# Side-chain preferences at a nanobody interface with the YdaS antitoxin

The starting design was a 126-residue nanobody (VHH) directed against YdaS, the antitoxin of a YdaST toxin-antitoxin system from Paracoccaceae.

Target sequence: MLKQSILHRMNQKELISIWGSAAALARALNKPEATVNHWFQRGSIPAKHDAAIIEAARRAGHVVTPEDLFKLRQEMARRMERAA

Starting nanobody: QVQLVESGGGLVQAGGSLRLSCAASGRTFSTYSMGWFRQAQGKEREFVATISSIGGRTYYTNSVKGRFTISRDDATNTVYLQMNSLKPEDTAIYYCAAIRSFGRSAALRAEYYQYWGQGTQVTVSS

This is the structural model for those sequences.
């Protein structure tokens, strides 16, 4: 609770949870699972996929905005810097 | 899939208090963030307050901070807006709304909300 409240930053696990798994997200996007796994392994989702991700989320009953995805990329980049 | 019904509106003197209620139906109420919006005559619907689905974190538009309190009771599927120190400019139709959003930004913007009540009138006389 406190951790979620203070560090309420979007992360890739929260995004994936909309569909339950990276495999399910890949199916929702009609893309190979390996492609989606690569995004999360590299810590980078190419911005060209934003519209597809937003629409896939809408079909799953969730709202994702372009601002959400921009902030997610910033958080993913910050984690890569810390891990280095 | 979620139905929302507001109640508790009415006429009140400036400086007074009013408590709005929003009854929700649906099996997954606890998974929605809930918001209150208001629309004064001749104006666009504006954000008032939101409460998150988990953790109960709240956000308010600046003009109501310290005066209004949003709360939720997942056991009764109800959302409340306690409005204190009411001013004539608080006069509006108040709407309850529900959203399942990934981030907070959508929860502050009416165009992203998925379900809406029909509204309840609040009138604050000077």
């Amino acid at each position: 609770m406190l951790k979620q409240s203070i560090l309420h930053r979007m992360n890739q696990k929260e995004l994936i949870s909309i569909w339950g798994s990276a495999a399910a997200l890949a199916r929702a996007l009609n893309k190979p699972e390996a492609t989606v796994n690569h995004w999360f392994q590299r810590g980078s989702i190419p911005a060209k996929h934003d519209a597809a991700i937003i629409e896939a989320a809408r079909r799953a009953g969730h709202v994702v905005t372009p601002e959400d995805l921009f902030k997610l990329r910033q958080e993913m980049a910050r984690r890569m810097e810390r891990a280095a | 899939q979620v139905q929302l019904v507001e109640s508790g509106g009415g006429l009140v003197q400036a400086g007074g208090s009013l408590r709005l209620s929003c009854a929700a139906s649906g099996r997954t109420f606890s998974t929605y963030s809930m918001g209150w919006f208001r629309q004064a005559q001749g104006k666009e619907r504006e954000f008032v307050a939101t409460i998150s689905s988990i953790g109960g974190r709240t956000y308010y538009t600046n003009s109501v901070k310290g005066r209004f309190t949003i709360s939720r009771d997942d056991a009764t599927n109800t959302v409340y807006l306690q409005m204190n120190s009411l001013k004539p400019e608080d006069t509006a139709i108040y709407y309850c709304a529900a959203i399942r959003s990934f981030g907070r930004s959508a929860a502050l913007r009416a165009e992203y909300y998925q379900y809406w009540g029909q509204g309840t009138q609040v009138t604050v006389s000077s």

Residues are numbered sequentially along each chain, not by an antibody scheme. All structures were computed, and every statement about binding rests on a prediction rather than a measurement.

The nanobody sat on the target through CDR3. Its Ile99, Tyr112 and Gln114 gathered around target Val63, to which Arg100 and Phe102 made backbone hydrogen bonds. Phe102 also lay against target Met10, Glu14, Leu15, Val64 and Asp68. Binder Ser105 hydrogen-bonded to target Thr65 and Asp68, and binder Arg109 formed a salt bridge with Glu67. Each mutant was made from, and compared with, the best design so far, termed the working design.

## 1. Ala107→Leu

Ala107, in CDR3, had no steady contact with the target. With leucine introduced, the predicted affinity rose, and this mutant became the working design.

Leu107 made no steady contact either, but the pose shifted. Binder Tyr59 now met target Gln4 and Leu7, and framework Lys65 reached Gln4, while Phe102 gave up target Leu15, Val64 and its backbone bond to Val63. The benefit was presumably indirect, perhaps through the shape of the loop.

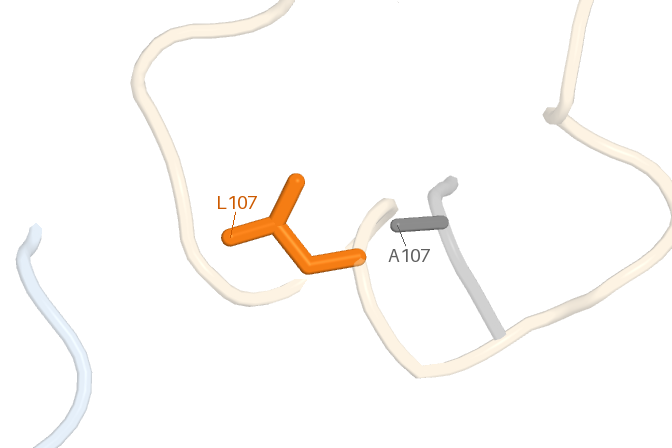
Ala107→Leu, with no target residue close enough to draw; close-ups show the old side chain in gray, the new in orange and target residues in blue. Throughout, dashed lines are the polar contacts of just the one model drawn; only those that persist from model to model count as bonds in the text.

## 2. Tyr59→Asn

Tyr59, in CDR2, rested on target Gln4 and Leu7 and hydrogen-bonded to the His8 backbone. Once it was replaced, the modelled interaction was about as strong as before, and the working design was retained.

Asn59 only grazed Leu7, and binder Lys65 left Gln4. The ring therefore seemed dispensable in this background.

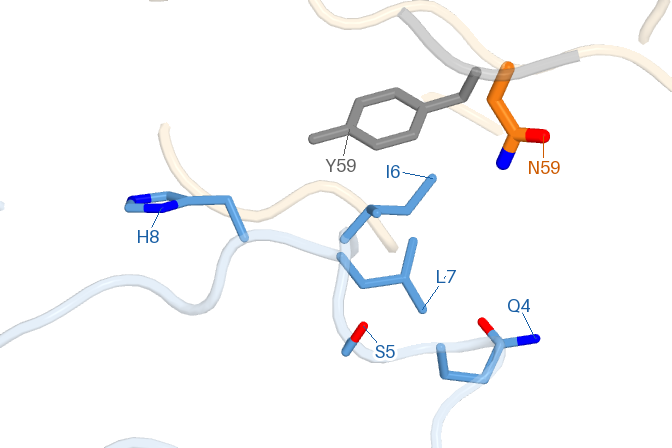
Tyr59→Asn beside target Gln4 to His8.

## 3. Arg100→Ile/Tyr112→Thr

In CDR3, Arg100 lay against target His62 and paired with the Val63 backbone, while Tyr112 covered Val63 and Thr65. With both mutations, the target was predicted to find the nanobody a far looser partner.

No reliable pose emerged. Shortening two side chains around Val63 may have removed too much support, although their effects could not be separated.

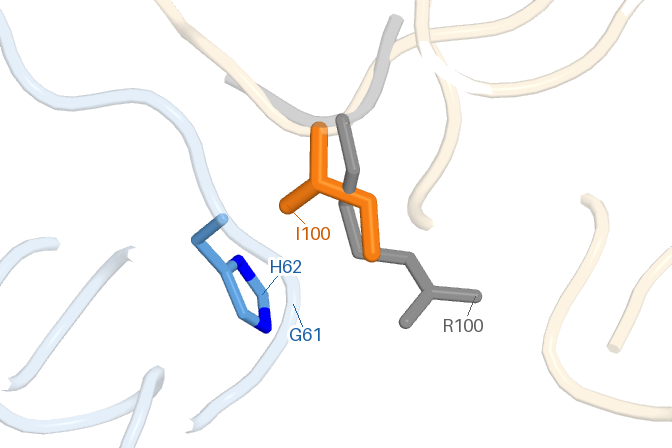
Arg100→Ile with target Gly61 and His62.

## 4. Tyr112→Trp

This mutation enlarged the ring covering target Val63 and Thr65. With tryptophan in place, the computed affinity held steady, and the mutation was not adopted.

Trp112 kept both neighbours and reached target Pro66. The surface apparently accommodated a larger aromatic group without rewarding it.

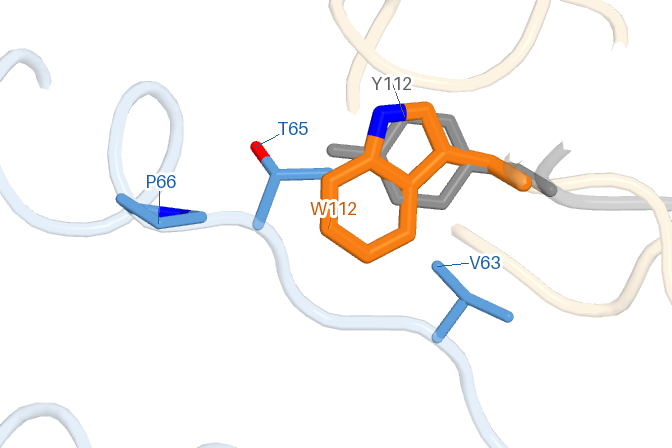
Tyr112→Trp with target Val63, Thr65 and Pro66.

## 5. Arg100→Ile/Ser101→Thr

Arg100 bordered target His62, and both it and Ser101 hydrogen-bonded to the Val63 backbone, with Ser101 also nestling against that residue. Once these mutations were made, the predicted interaction was undermined.

Both new residues kept these contacts. However, Phe102 recovered its starting contacts with target Leu15, Val63 and Val64, while binder Tyr59 and Lys65 lost their packing near the target's N-terminus. Adjacent β-branched residues may have bent the loop back toward its original arrangement.

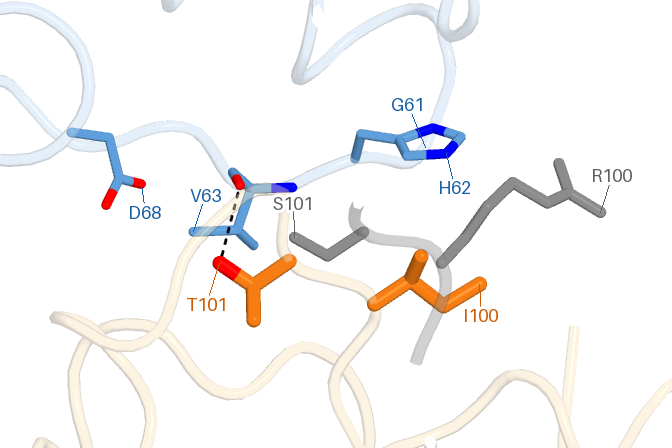
Arg100→Ile/Ser101→Thr with target Gly61, His62, Val63 and Asp68.

## 6. Phe102→Leu

Phe102, in CDR3, sat among target Met10, Glu14, Ile18 and His62. Carrying leucine, the nanobody was expected to be a looser partner.

Leu102 retained only Glu14, and binder Lys65 lost target Gln4. Hydrophobicity alone seemed insufficient, probably because the smaller side chain could not span the pocket.

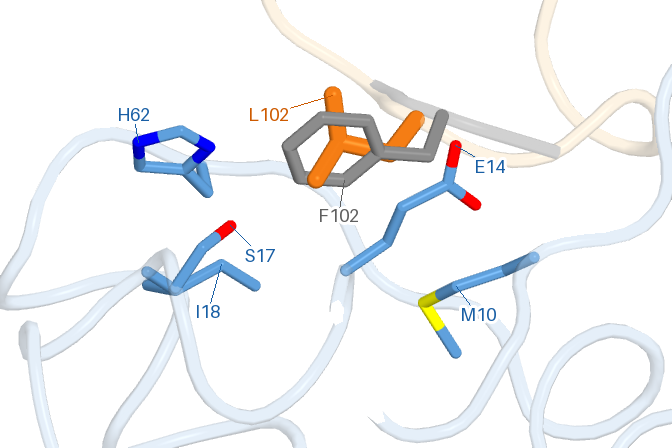
Phe102→Leu among target Met10, Glu14, Ser17, Ile18 and His62.

## 7. Thr58→His/Arg100→Tyr

Thr58, in CDR2, paired its backbone with that of target Ser5, and Arg100 flanked target His62. With the two aromatic residues introduced, the predicted affinity fell sharply.

The complex could not be modelled with confidence. Either ring might have disturbed the backbone pairing at its position, but this mutant could not show which.

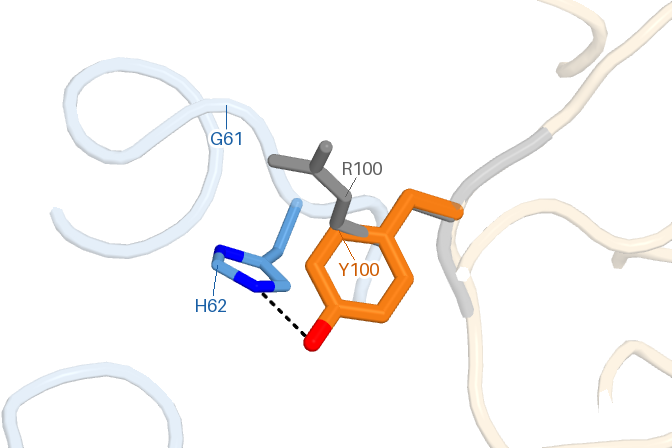
Arg100→Tyr with target Gly61 and His62.

## 8. Tyr59→Pro/Tyr112→Ser

Binder Tyr59 engaged target Gln4, Leu7 and His8, and Tyr112 lay over Val63 and Thr65. Once both were replaced, the modelled interaction was severely weakened.

Pro59 had no lasting contact, Ser112 merely brushed Val63, and binder Lys65 lost Gln4. Proline lacks an amide hydrogen and may have distorted the CDR2 strand, while serine was probably too small to cover the target's valine.

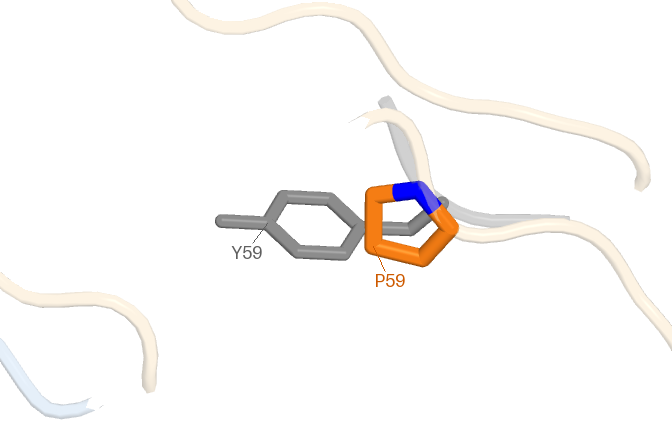
Tyr59→Pro, with the old binder laid onto the new pose and no target residue close enough to draw.

## 9. Gly103→Phe

Gly103, in CDR3, lightly touched target His8, Met10 and Asp68. With phenylalanine engineered in, the target was predicted to find the nanobody a much looser partner.

No dependable pose was obtained. The loop may pass too close to the target for a side chain, or need a backbone conformation that favors glycine.

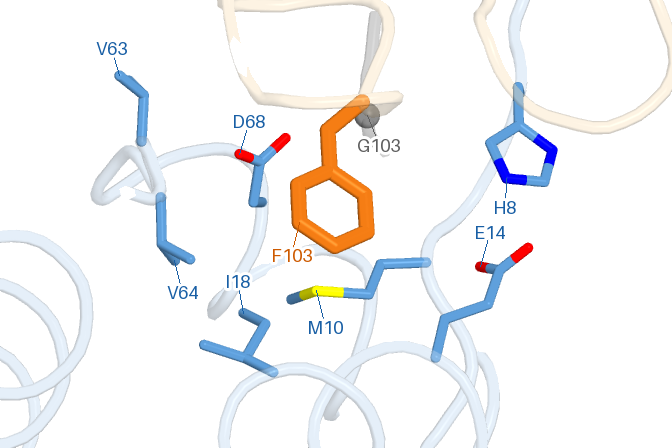
Gly103→Phe with target residues including His8, Met10, Val63 and Asp68.

## 10. Arg100→Tyr

The arginine beside target His62 was now changed alone. With tyrosine introduced, the computed affinity dropped steeply.

Tyr100 preserved the His62 contact and the Val63 backbone bond, but binder Tyr59 and Lys65 both lost target Gln4. These modest changes did not explain so large an effect; arginine's flexibility or charge may have mattered. This mutation alone could have accounted for the outcome of mutant 7.

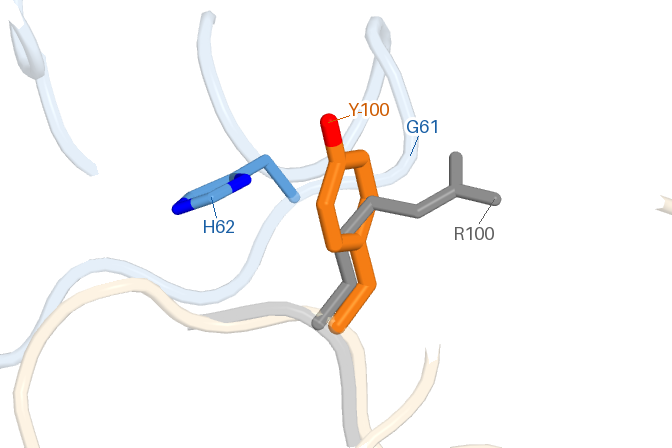
Arg100→Tyr beside target Gly61 and His62.

## 11. Tyr59→Phe/Tyr112→Asn

Tyr59 touched target Gln4 and Leu7 and bonded to the His8 backbone, while Tyr112 spanned Val63 and Thr65. Once both mutations were made, the predicted interaction was weakened.

Phe59 lay along Gln4, Ile6 and Leu7 without the hydrogen bond, and Asn112 kept only Val63. Since position 59 had tolerated asparagine, losing the ring at 112 was the likelier cause, though it was not tested alone.

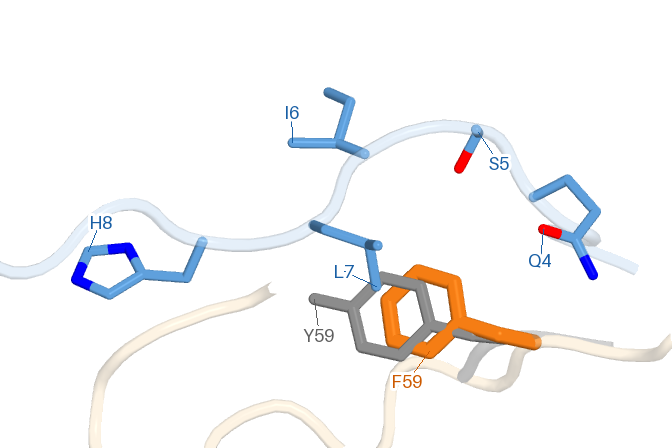
Tyr59→Phe beside target Gln4 to His8.

## 12. Arg100→Trp/Gly103→Ser

Arg100 adjoined target His62 and Val63, and Gly103 skimmed His8, Met10 and Asp68. So mutated, the nanobody was expected to be a far looser partner.

It had no credible pose. Both positions had already responded poorly to substitution, so either the bulky indole or the loss of glycine could have been responsible.

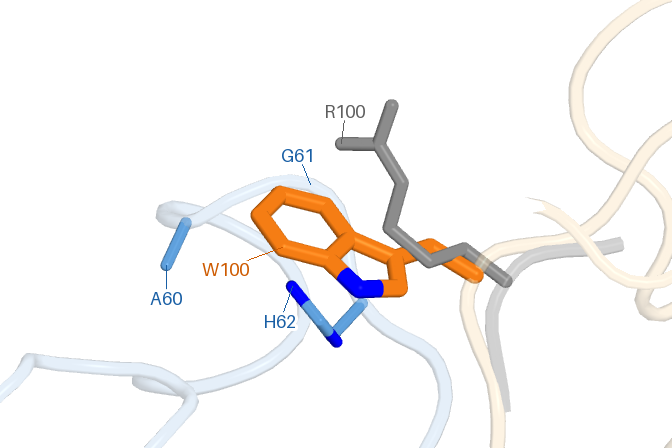
Arg100→Trp with target Ala60, Gly61 and His62.

## 13. Gly103→Asp

Gly103 passed close to target His8, Met10 and Asp68. With aspartate introduced, the predicted affinity fell greatly.

The model gave no trustworthy placement. Repulsion from Asp68 was plausible, but uncharged phenylalanine had fared similarly, suggesting a more general need for glycine's small size or flexibility.

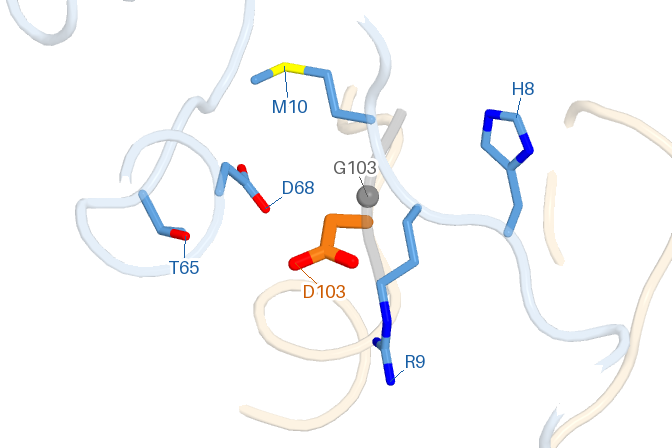
Gly103→Asp with target His8, Arg9, Met10, Thr65 and Asp68.

## 14. Arg104→Ile/Ser105→Asp

In CDR3, Arg104 lay against target Leu7 and His8 and paired with the His8 backbone, close to the positive charges of target Arg9 and Lys71. Ser105 hydrogen-bonded to target Thr65 and Asp68 and touched Glu67. Once both mutations were made, the modelled interaction was strengthened, and this mutant became the working design.

Ile104 kept Leu7 and the backbone pairing. Asp105 retained the Thr65 bond and Glu67 contact but lost Asp68, and binder Tyr59 gained a bond to the target's Ile6 backbone. Relief of charge repulsion, with a hydrophobic neighbour for Leu7, was a plausible explanation. Aspartate beside acidic residues was harder to rationalize, and neither mutation was isolated.

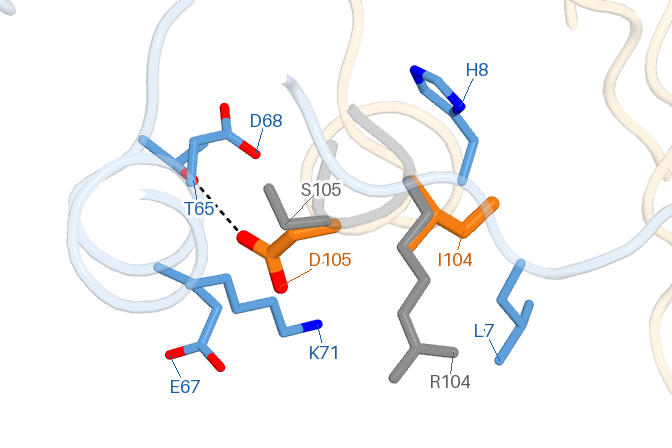
Arg104→Ile/Ser105→Asp with target Leu7, His8, Thr65, Glu67, Asp68 and Lys71.

## 15. Phe102→His/Ile104→Arg

Phe102 occupied the pocket around target Met10 and Ile18, and Ile104 engaged Leu7 and His8. With both mutations, the target was predicted to find the nanobody a far looser partner.

His102 kept Met10, Glu14 and Ile18, lost His62 and hydrogen-bonded to Ser17. Arg104 exchanged Leu7 and His8 for a backbone bond with target Asp68. Binder Arg57 gained a bond to His8, but Tyr59 lost its hold on Ile6, Leu7 and His8, and Asp105 came near the like-charged Asp68. The polar ring and restored charge may both have unsettled the interface.

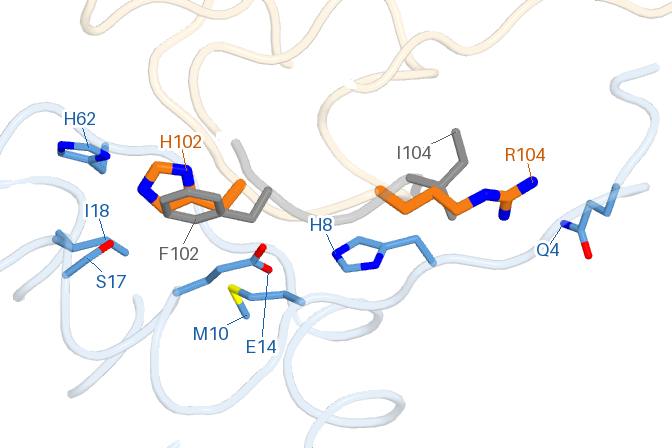
Phe102→His/Ile104→Arg with target residues including His8, Met10, Glu14, Ser17 and Ile18.

## 16. Tyr59→Asn/Ala106→Leu

Tyr59 now rested on target Ser5 and Leu7 and bonded to the Ile6 and His8 backbones, while Ala106, in CDR3, grazed Val63 and Thr65. With these mutations introduced, the computed affinity fell sharply.

No convincing pose remained. Asn59 had been tolerated earlier, which pointed to crowding by Leu106, although Tyr59 may have become more important in this background.

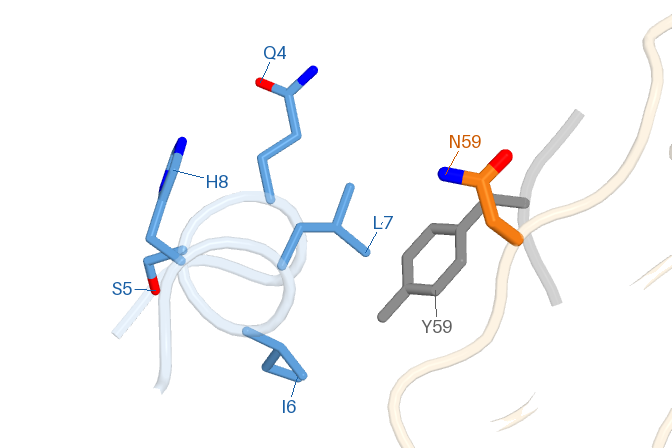
Tyr59→Asn with target Gln4 to His8.

## 17. Gly56→Leu

Gly56, in CDR2, made no persistent contact. Once it was replaced, the predicted interaction was essentially preserved, and the working design stood.

Leu56 only brushed target Ser5, and was probably too peripheral to contribute.

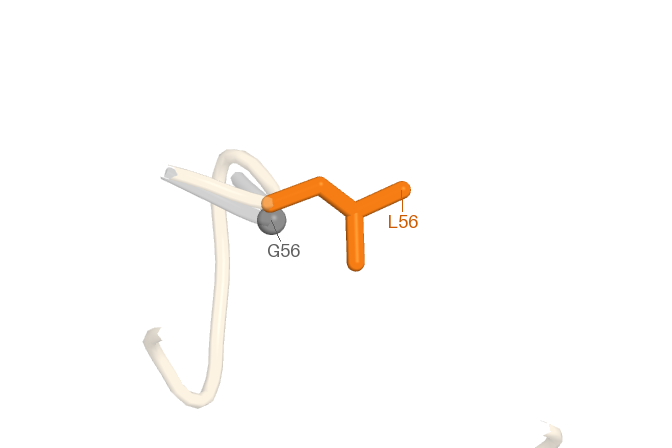
Gly56→Leu, with no target residue close enough to draw.

## 18. Phe102→Asp

Phe102 was surrounded by target Met10, Glu14, Ile18 and His62. Bearing aspartate, the nanobody was expected to be a much looser partner.

It could not be placed reliably. A short, charged side chain probably suited neither the hydrophobic Met10 and Ile18 nor the acidic Glu14. Together with the leucine and histidine mutants, this suggested a need for a large nonpolar ring.

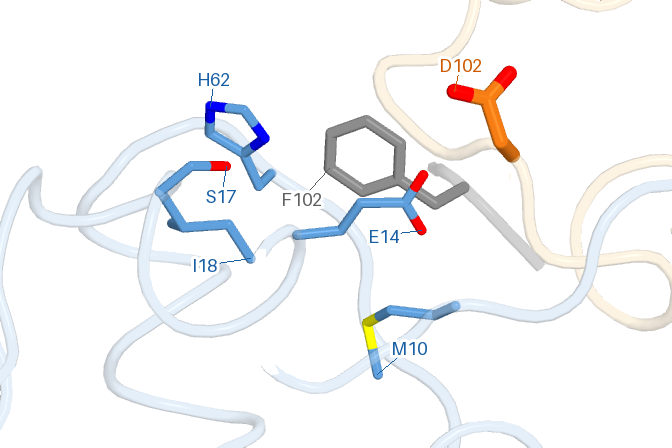
Phe102→Asp among target Met10, Glu14, Ser17, Ile18 and His62.

## The final design and the target's preferences

The best design was mutant 14, carrying Arg104→Ile/Ser105→Asp/Ala107→Leu. Its predicted binding was far better than that of the start, although the modelled interface was only moderately confident.

Final nanobody: QVQLVESGGGLVQAGGSLRLSCAASGRTFSTYSMGWFRQAQGKEREFVATISSIGGRTYYTNSVKGRFTISRDDATNTVYLQMNSLKPEDTAIYYCAAIRSFGIDALLRAEYYQYWGQGTQVTVSS

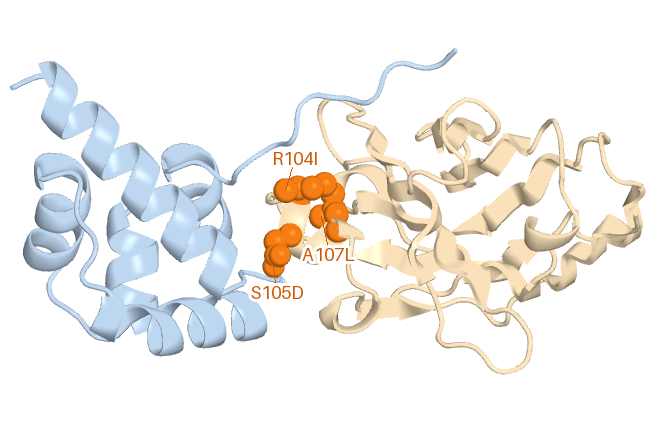
The final complex, with the target pale blue, the binder pale orange and side chains that differ from the start as orange spheres.

The predictions favored a binder that held two stretches of the target and filled the pocket between them. Along target Gly61 to Glu67, binder Ile99, Arg100, Ser101, Tyr112 and Gln114 surrounded Val63, while Asp105 bonded to Thr65. Along target Gln4 to His8, binder Thr58, Tyr59 and Ile104 made hydrogen bonds to the backbone, supported by Arg57 and Lys65.

The favored side chains were phenylalanine at 102 for the Met10 and Ile18 pocket, glycine at 103, arginine at 100, and tyrosine or tryptophan at 112. Isoleucine at 104 and aspartate at 105 were favored as a pair, and leucine at 107 apparently acted through the pose. Position 56 tolerated leucine, and 59 tolerated asparagine in one background.

The predictions argued against a ring at 100, any of the tested side chains at 103, and a smaller or charged residue at 102. On the weaker evidence of paired mutations, they also discouraged small polar residues at 112, proline at 59, bulk at 106, and a positive charge at 104 near target Arg9 and Lys71.